Side-chain swaps in a nanobody against 4-oxalocrotonate tautomerase

The binder covered a patch formed by two helical stretches of 4-oxalocrotonate tautomerase from Planctomyces sp. SH-PL62, where leucines and small residues lay alongside acidic glutamates. It was a nanobody of 125 residues. Nothing was tested at the bench: all structures and effects on binding were computed. Residues are numbered sequentially along each chain, not by an antibody scheme.

Target sequence: MPMYTIVIQSGSVDETAKASLAAEITALHVELSAVPKDWVHVVFQEYAPGSGFNAGEAGPLVALTAAIRSGRSADYKHRLLTSLWTLVKGATGALDEQIVVGLQEVGPGQAMEMGRVMPEVDSNVS

Starting nanobody: QVQLQESGGGLVQAGGSLRLSCAASGRTFSILAMGWFRKAPGKEREFVAAIRWYSGSTYYADSVKGRFAFSRDNAKNTVYLQMNSLKPEDTAVYYCVAAGNLKIKGMRESDADYWGQGTQVTVSS

The two are predicted to dock like this:
Amino acid sequence: MPMYTIVIQSGSVDETAKASLAAEITALHVELSAVPKDWVHVVFQEYAPGSGFNAGEAGPLVALTAAIRSGRSADYKHRLLTSLWTLVKGATGALDEQIVVGLQEVGPGQAMEMGRVMPEVDSNVS
Amino acid sequence: QVQLQESGGGLVQAGGSLRLSCAASGRTFSILAMGWFRKAPGKEREFVAAIRWYSGSTYYADSVKGRFAFSRDNAKNTVYLQMNSLKPEDTAVYYCVAAGNLKIKGMRESDADYWGQGTQVTVSS
Repeated sequence: MPMYTIVIQSGSVDETAKASLAAEITALHVELSAVPKDWVHVVFQEYAPGSGFNAGEAGPLVALTAAIRSGRSADYKHRLLTSLWTLVKGATGALDEQIVVGLQEVGPGQAMEMGRVMPEVDSNVS
Repeated sequence: QVQLQESGGGLVQAGGSLRLSCAASGRTFSILAMGWFRKAPGKEREFVAAIRWYSGSTYYADSVKGRFAFSRDNAKNTVYLQMNSLKPEDTAVYYCVAAGNLKIKGMRESDADYWGQGTQVTVSS
């Protein structure tokens, strides 16, 4: 962990843009969190045109969810949210009403990676 | 708003080196890429180099590859352009730019959202 899931309309970004966004998210996370790069996962989940709705109207949207281990400060989470918003907006060109960025905190003992159940984050990085 | 302040320009003999700096201030969290353009007398403004803010991925114009090195200090919101093996044709006003997008390969003037005032680099033969 972290695990980034990006739900986006098929065809709105090309393969180069996906790779660039994934690289920038990875580097941002390492910089803010001081965790190994190898722990960062990013996946794109594309949906067909016509399956996205904003305010009840058909149109493209981008939804990024970051699953992170619990224990980070409010300041850290605010900085991560605002930085992720800027990255998604800059990479996709989506309008503010077409973007959602959210955090999901995962408590100690509720994630398993590399064959081990994971603890809470180290408090000296908050 | 983002404000960009260039420094490090000057006069240097061909074969010499200069290091340009660009300090960003203001709403710097909106920066996703930074770059340099240059304007020589009688020529169109041209792209020199760009860097992605977080990953540090760089892209250089063919005319400067191998001679210029672009880097950033994220703690100081500052980027540096190390210019080595300078030639008279490198003489130009160098502009620092910042963008709220990830375009570094093929960056155009219209992709840059913020521009510095420019710093003069003069390479004498």

At the outset, the binder's CDR2 met the first stretch, with Arg52, Tyr54 and Ser55 around the target's Glu24, while framework residue Asn74 hydrogen-bonded to the target's Glu31. The binder's Leu32 lay on the second stretch, and its Leu102 spanned both. Each design was built on, and compared with, the best so far, called the baseline.

The first design swapped F29N in CDR1, where the phenylalanine only grazed the target's Thr86. There was reason to expect stronger binding, and the swap entered the baseline. Asn29 touched Thr86 just as lightly, so the contacts did not explain the gain. Perhaps a polar group suited this peripheral position better.

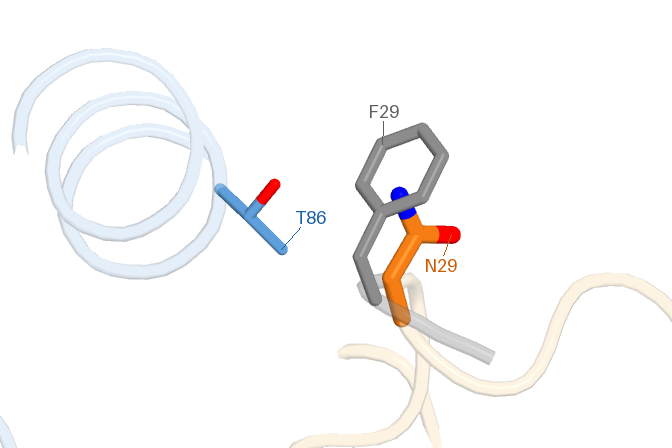
F29N beside the target's Thr86, with the old side chain gray, the new one orange and target residues blue. Each close-up shows one of several predicted models, with close polar atoms joined by dashes; the text counts only contacts that most of the models share.

Next came L32I, also in CDR1, where the leucine rested against the target's Thr86, Leu87 and Gly90. Predicted binding went down, and leucine stayed. Ile32 reached the same residues, and the binder's Asn101 gained contact with Gly90. Isoleucine branches closer to the backbone, so its shape probably fitted this surface less well.

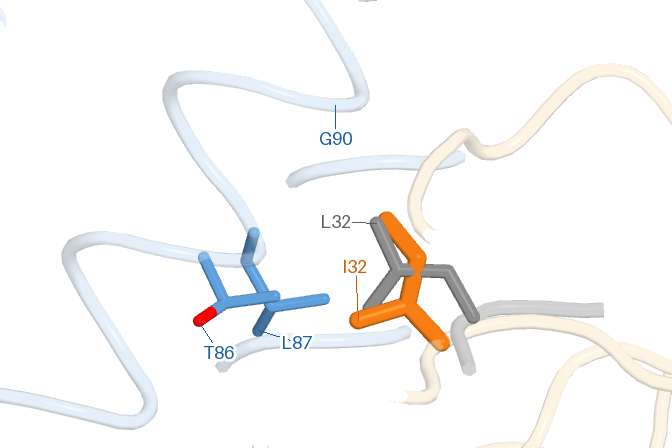
L32I with the target's Thr86, Leu87 and Gly90.

G100V replaced a CDR3 glycine that scarcely met the target's Gly90. The model estimated that it greatly diminished binding, and it was dropped. Val100 made equally little contact, which suggested a cause within the binder, such as a branched side chain straining the loop.

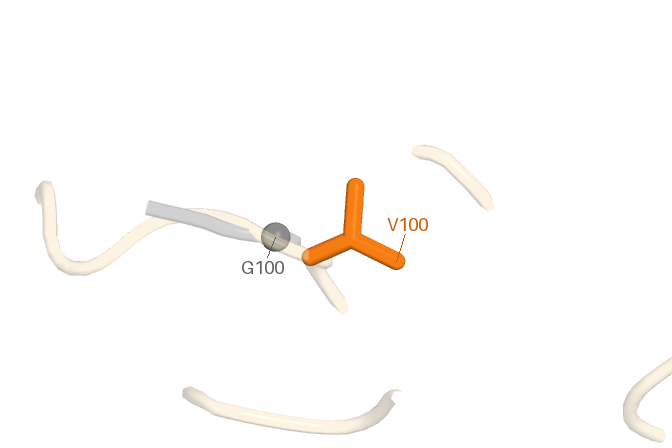
G100V, with no target residue near enough to draw.

N29H revisited the asparagine that brushed the target's Thr86. Against the baseline, its predicted binding was judged equivalent, and Asn29 remained. Histidine also just brushed Thr86, consistent with an edge position that accepted different polar side chains.

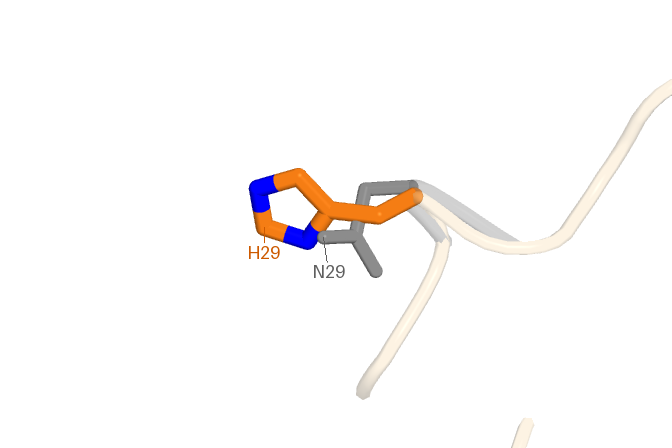
N29H, with no target residue close enough to show.

W53R changed a CDR2 tryptophan in marginal contact with the target's Glu24. Taken alone, the variant was predicted to bind more tightly, and it became the baseline. Arg53 still made little direct contact, but its positive charge may have complemented the acidic surface nearby.

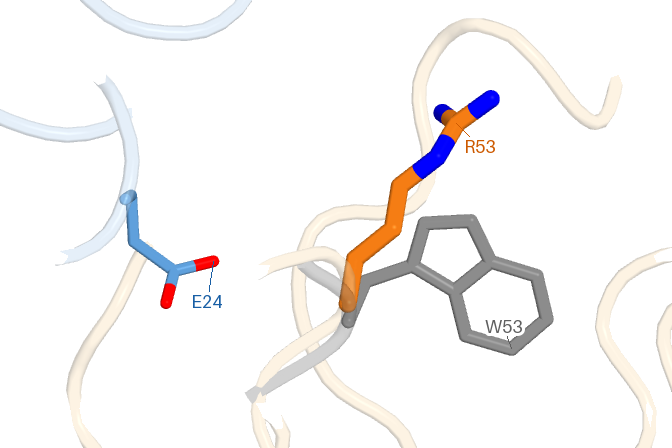
W53R near the target's Glu24.

The following design combined N29S, L32F and Y54H. Asn29 had skimmed the target's Thr86, and Leu32 had covered Thr86, Leu87 and Gly90. Tyr54 had lain across Glu24, Ala27, Leu28, Glu31 and Leu87, with a backbone hydrogen bond to Glu24. Were the binder to take on these swaps, the predicted result would be a large loss of binding, so none was kept. The model could not place the variant reliably. Crowding at position 32 or reduced hydrophobic cover at 54 was plausible, but the effects could not be separated.

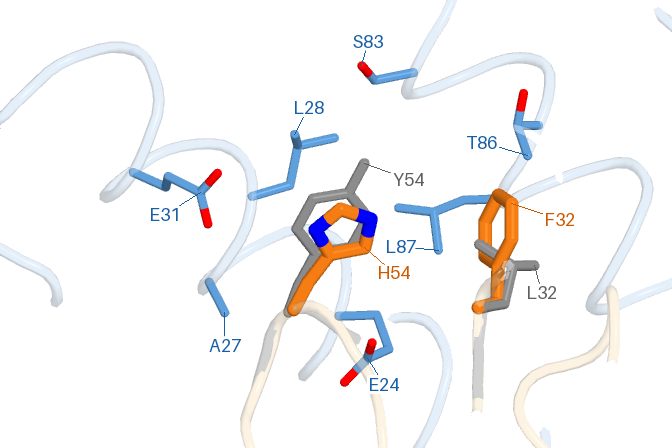
Y54H and L32F laid onto the earlier pose, near target residues including Glu24, Leu28, Thr86 and Leu87.

G100N returned to the glycine at the fringe of the target's Gly90. There was reason to expect neither stronger nor weaker binding, and glycine was retained. Asn100 hardly touched the target either. The position evidently had room for a side chain, so valine's difficulty may have been its branching next to the backbone.

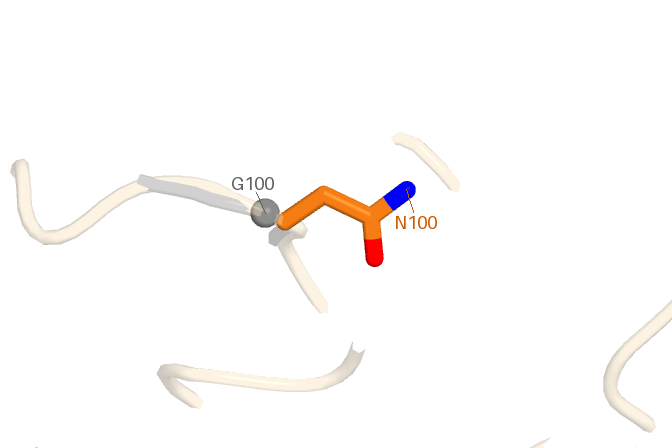
G100N, with no target residue within drawing range.

Another design joined R52F, Y59S and N101K. Arg52 had hydrogen-bonded to the target's Ser20 and leaned on Glu24, Tyr59 in CDR2 had no lasting target contact, and Asn101 in CDR3 had grazed Gly90. Predicted binding went up, and all three swaps were carried forward. Phe52 gave up the hydrogen bond and lay against Ser20 and Glu24, while Ser59 and Lys101 contributed little or no contact. Elsewhere, Arg53 gained a backbone hydrogen bond to Glu24, and Leu102 formed one between its own backbone and that of the target's Gly90. The loops may have seated more closely, though no single swap could be credited.

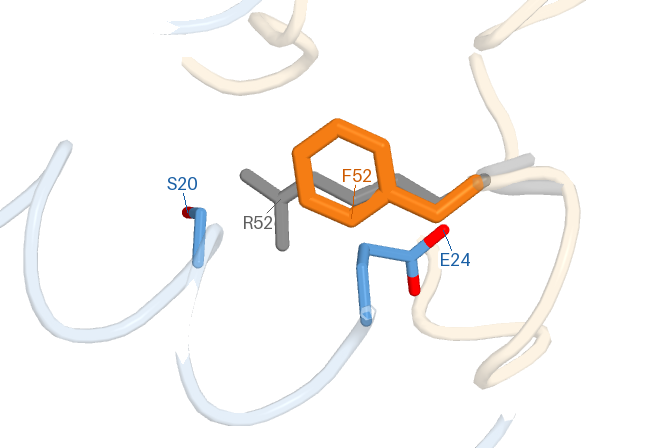
R52F with the target's Ser20 and Glu24.

L32R altered the leucine lying on the target's Thr86, Leu87 and Gly90. The model estimated that it sharply diminished binding, and it was rejected. No dependable binding arrangement emerged. A long, charged side chain probably could not settle on this largely nonpolar spot.

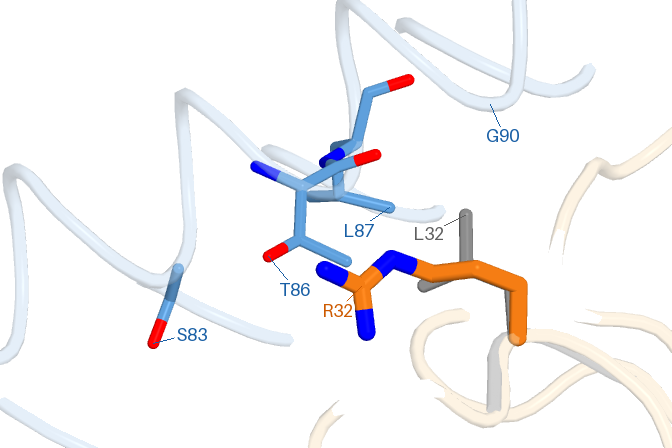
L32R laid onto the earlier pose, beside the target's Ser83, Thr86, Leu87 and Gly90.

R53L, Y54G and L102I were then made together. Arg53 and Tyr54 had backbone hydrogen bonds to the target's Glu24, and the tyrosine ring bridged the two stretches. Leu102, in CDR3, sat among Ser20, Leu21, Glu24 and Ala91 while hydrogen-bonding to Gly90. The variant's predicted binding was judged far worse, and the baseline stood. Its position on the target was uncertain. Removing the tyrosine ring was a likely contributor, although the other swaps could also have mattered.

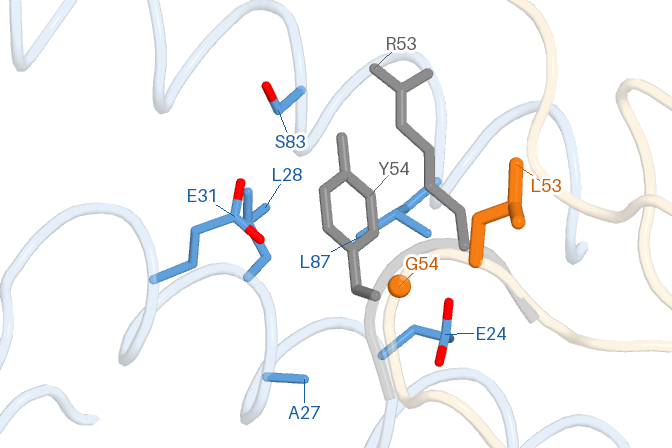
Y54G and R53L laid onto the earlier pose, near target residues including Glu24, Ala27, Leu28 and Leu87.

L102F changed only that CDR3 leucine, nestled against the target's Ser20, Leu21, Glu24 and Ala91. Taken alone, it was predicted to bind much less tightly, and it was discarded. Phe102 kept those neighbors and also reached Leu87, but the backbone hydrogen bond to Gly90 disappeared. The larger ring may have pushed the loop out of position despite touching more of the target.

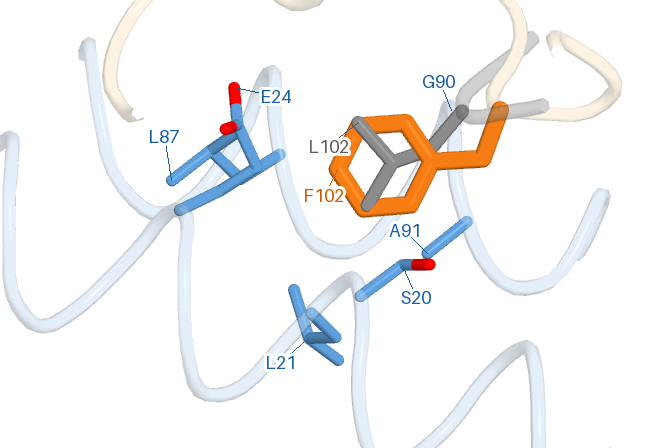
L102F among the target's Ser20, Leu21, Glu24, Leu87, Gly90 and Ala91.

A further design carried L32R, G100N and K101E. Leu32 had pressed on the target's Thr86, Leu87 and Gly90, whereas Gly100 and Lys101 had only skirted Gly90. Were these swaps adopted, the expected result would be a severe loss of binding, so they were set aside. The model found no convincing placement. L32R had been enough to cause this by itself, leaving the effect of the charge reversal at 101 unknown.

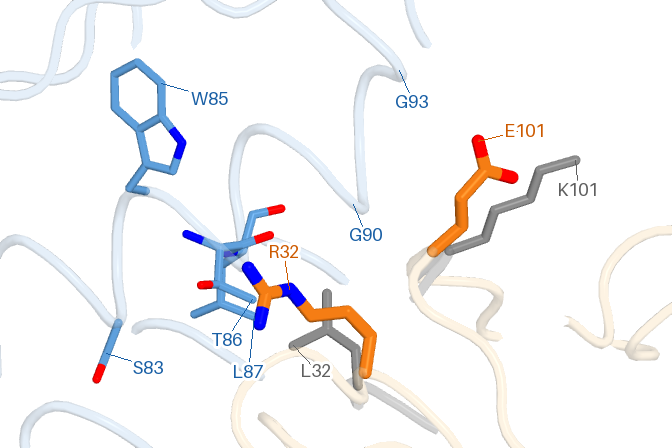
L32R and K101E laid onto the earlier pose, near target residues including Thr86, Leu87 and Gly90.

L32R was also combined with G100D and L102F. These replaced the leucine over the target's Thr86 and Leu87, the glycine near its Gly90, and the leucine between its Leu21 and Ala91. There was reason to expect far weaker binding, and the baseline was unchanged. The complex could not be modelled with confidence. Both leucine swaps had been damaging separately, so little could be inferred about Asp100.

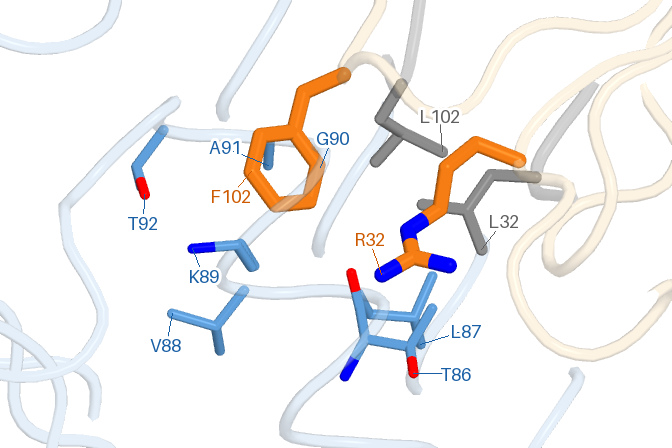
L102F and L32R laid onto the earlier pose, along the target's Thr86 to Thr92.

F52D, Y54E and K101R formed another design. Phe52 had covered the target's Ser20 and Glu24, Tyr54 had stretched from Glu24 and Glu31 to Leu87, and Lys101 had brushed Gly90. Predicted binding fell steeply, and no swap was retained. The model settled on no trustworthy arrangement. Replacing aromatic rings with acids probably sacrificed packing and invited repulsion from the target's glutamates, though neither effect was isolated.

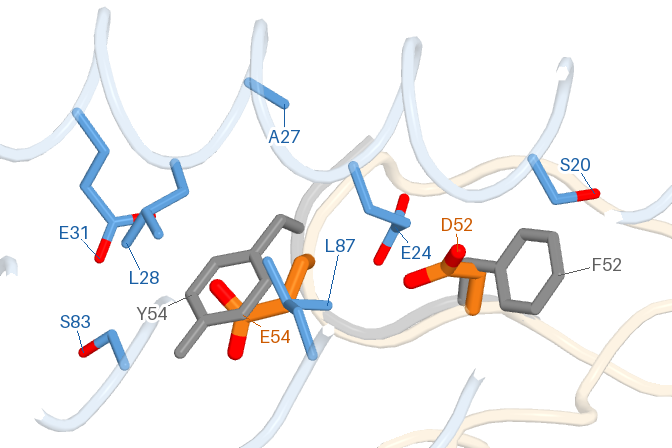
Y54E and F52D laid onto the earlier pose, near target residues including Ser20, Glu24, Glu31 and Leu87.

Y54L singled out the tyrosine lying over the target's Glu24, Ala27, Leu28, Glu31 and Leu87. The model estimated that it greatly diminished binding, and tyrosine stayed. Leu54 reached only Leu87, and the backbone hydrogen bonds to Glu24 from both positions 53 and 54 were lost. Hydrophobicity alone was apparently insufficient: the long, flat side chain seemed to hold CDR2 in place.

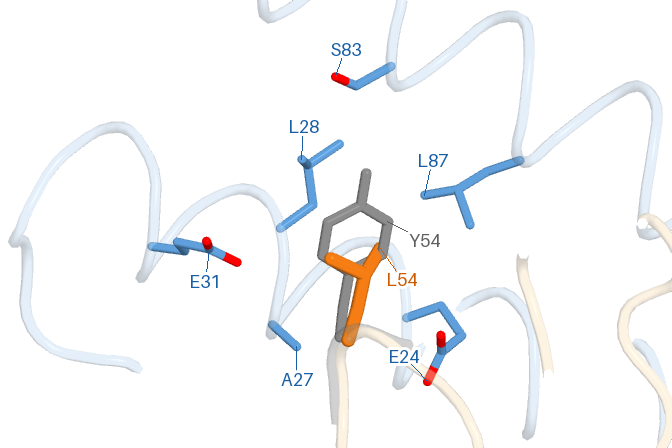
Y54L with the target's Glu24, Ala27, Leu28, Glu31, Ser83 and Leu87.

The best design overall carried F29N, R52F, W53R, Y59S and N101K. It was predicted to bind far better than the starting nanobody, with a confidently modelled interface.

Final nanobody: QVQLQESGGGLVQAGGSLRLSCAASGRTNSILAMGWFRKAPGKEREFVAAIFRYSGSTSYADSVKGRFAFSRDNAKNTVYLQMNSLKPEDTAVYYCVAAGKLKIKGMRESDADYWGQGTQVTVSS

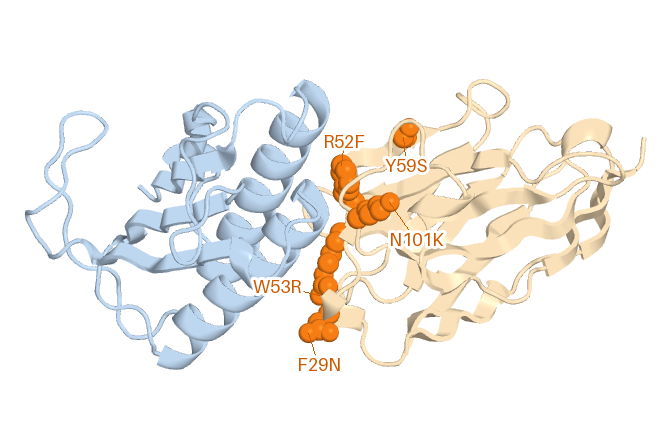
The final complex, with the target pale blue, the binder pale orange and side chains changed from the start as orange spheres.

For this target, the predictions favored three anchors on the binder: leucine at 32 against the target's Thr86, Leu87 and Gly90, tyrosine at 54 bridging the helical stretches, and leucine at 102 beside Leu21 and Ala91 with its backbone bonded to Gly90. They also favored a CDR2 gathered around the target's Glu24, with hydrogen bonds from Arg53, Tyr54 and Ser55 and packing from Phe52, although Phe52 was never tested alone and Ser55 was never varied. At the margins, position 29 suited a polar residue and position 100 accepted glycine or asparagine. The predictions argued against isoleucine or arginine at 32, a shorter side chain at 54, phenylalanine at 102, valine at 100 and, less certainly, acids facing the target's glutamates.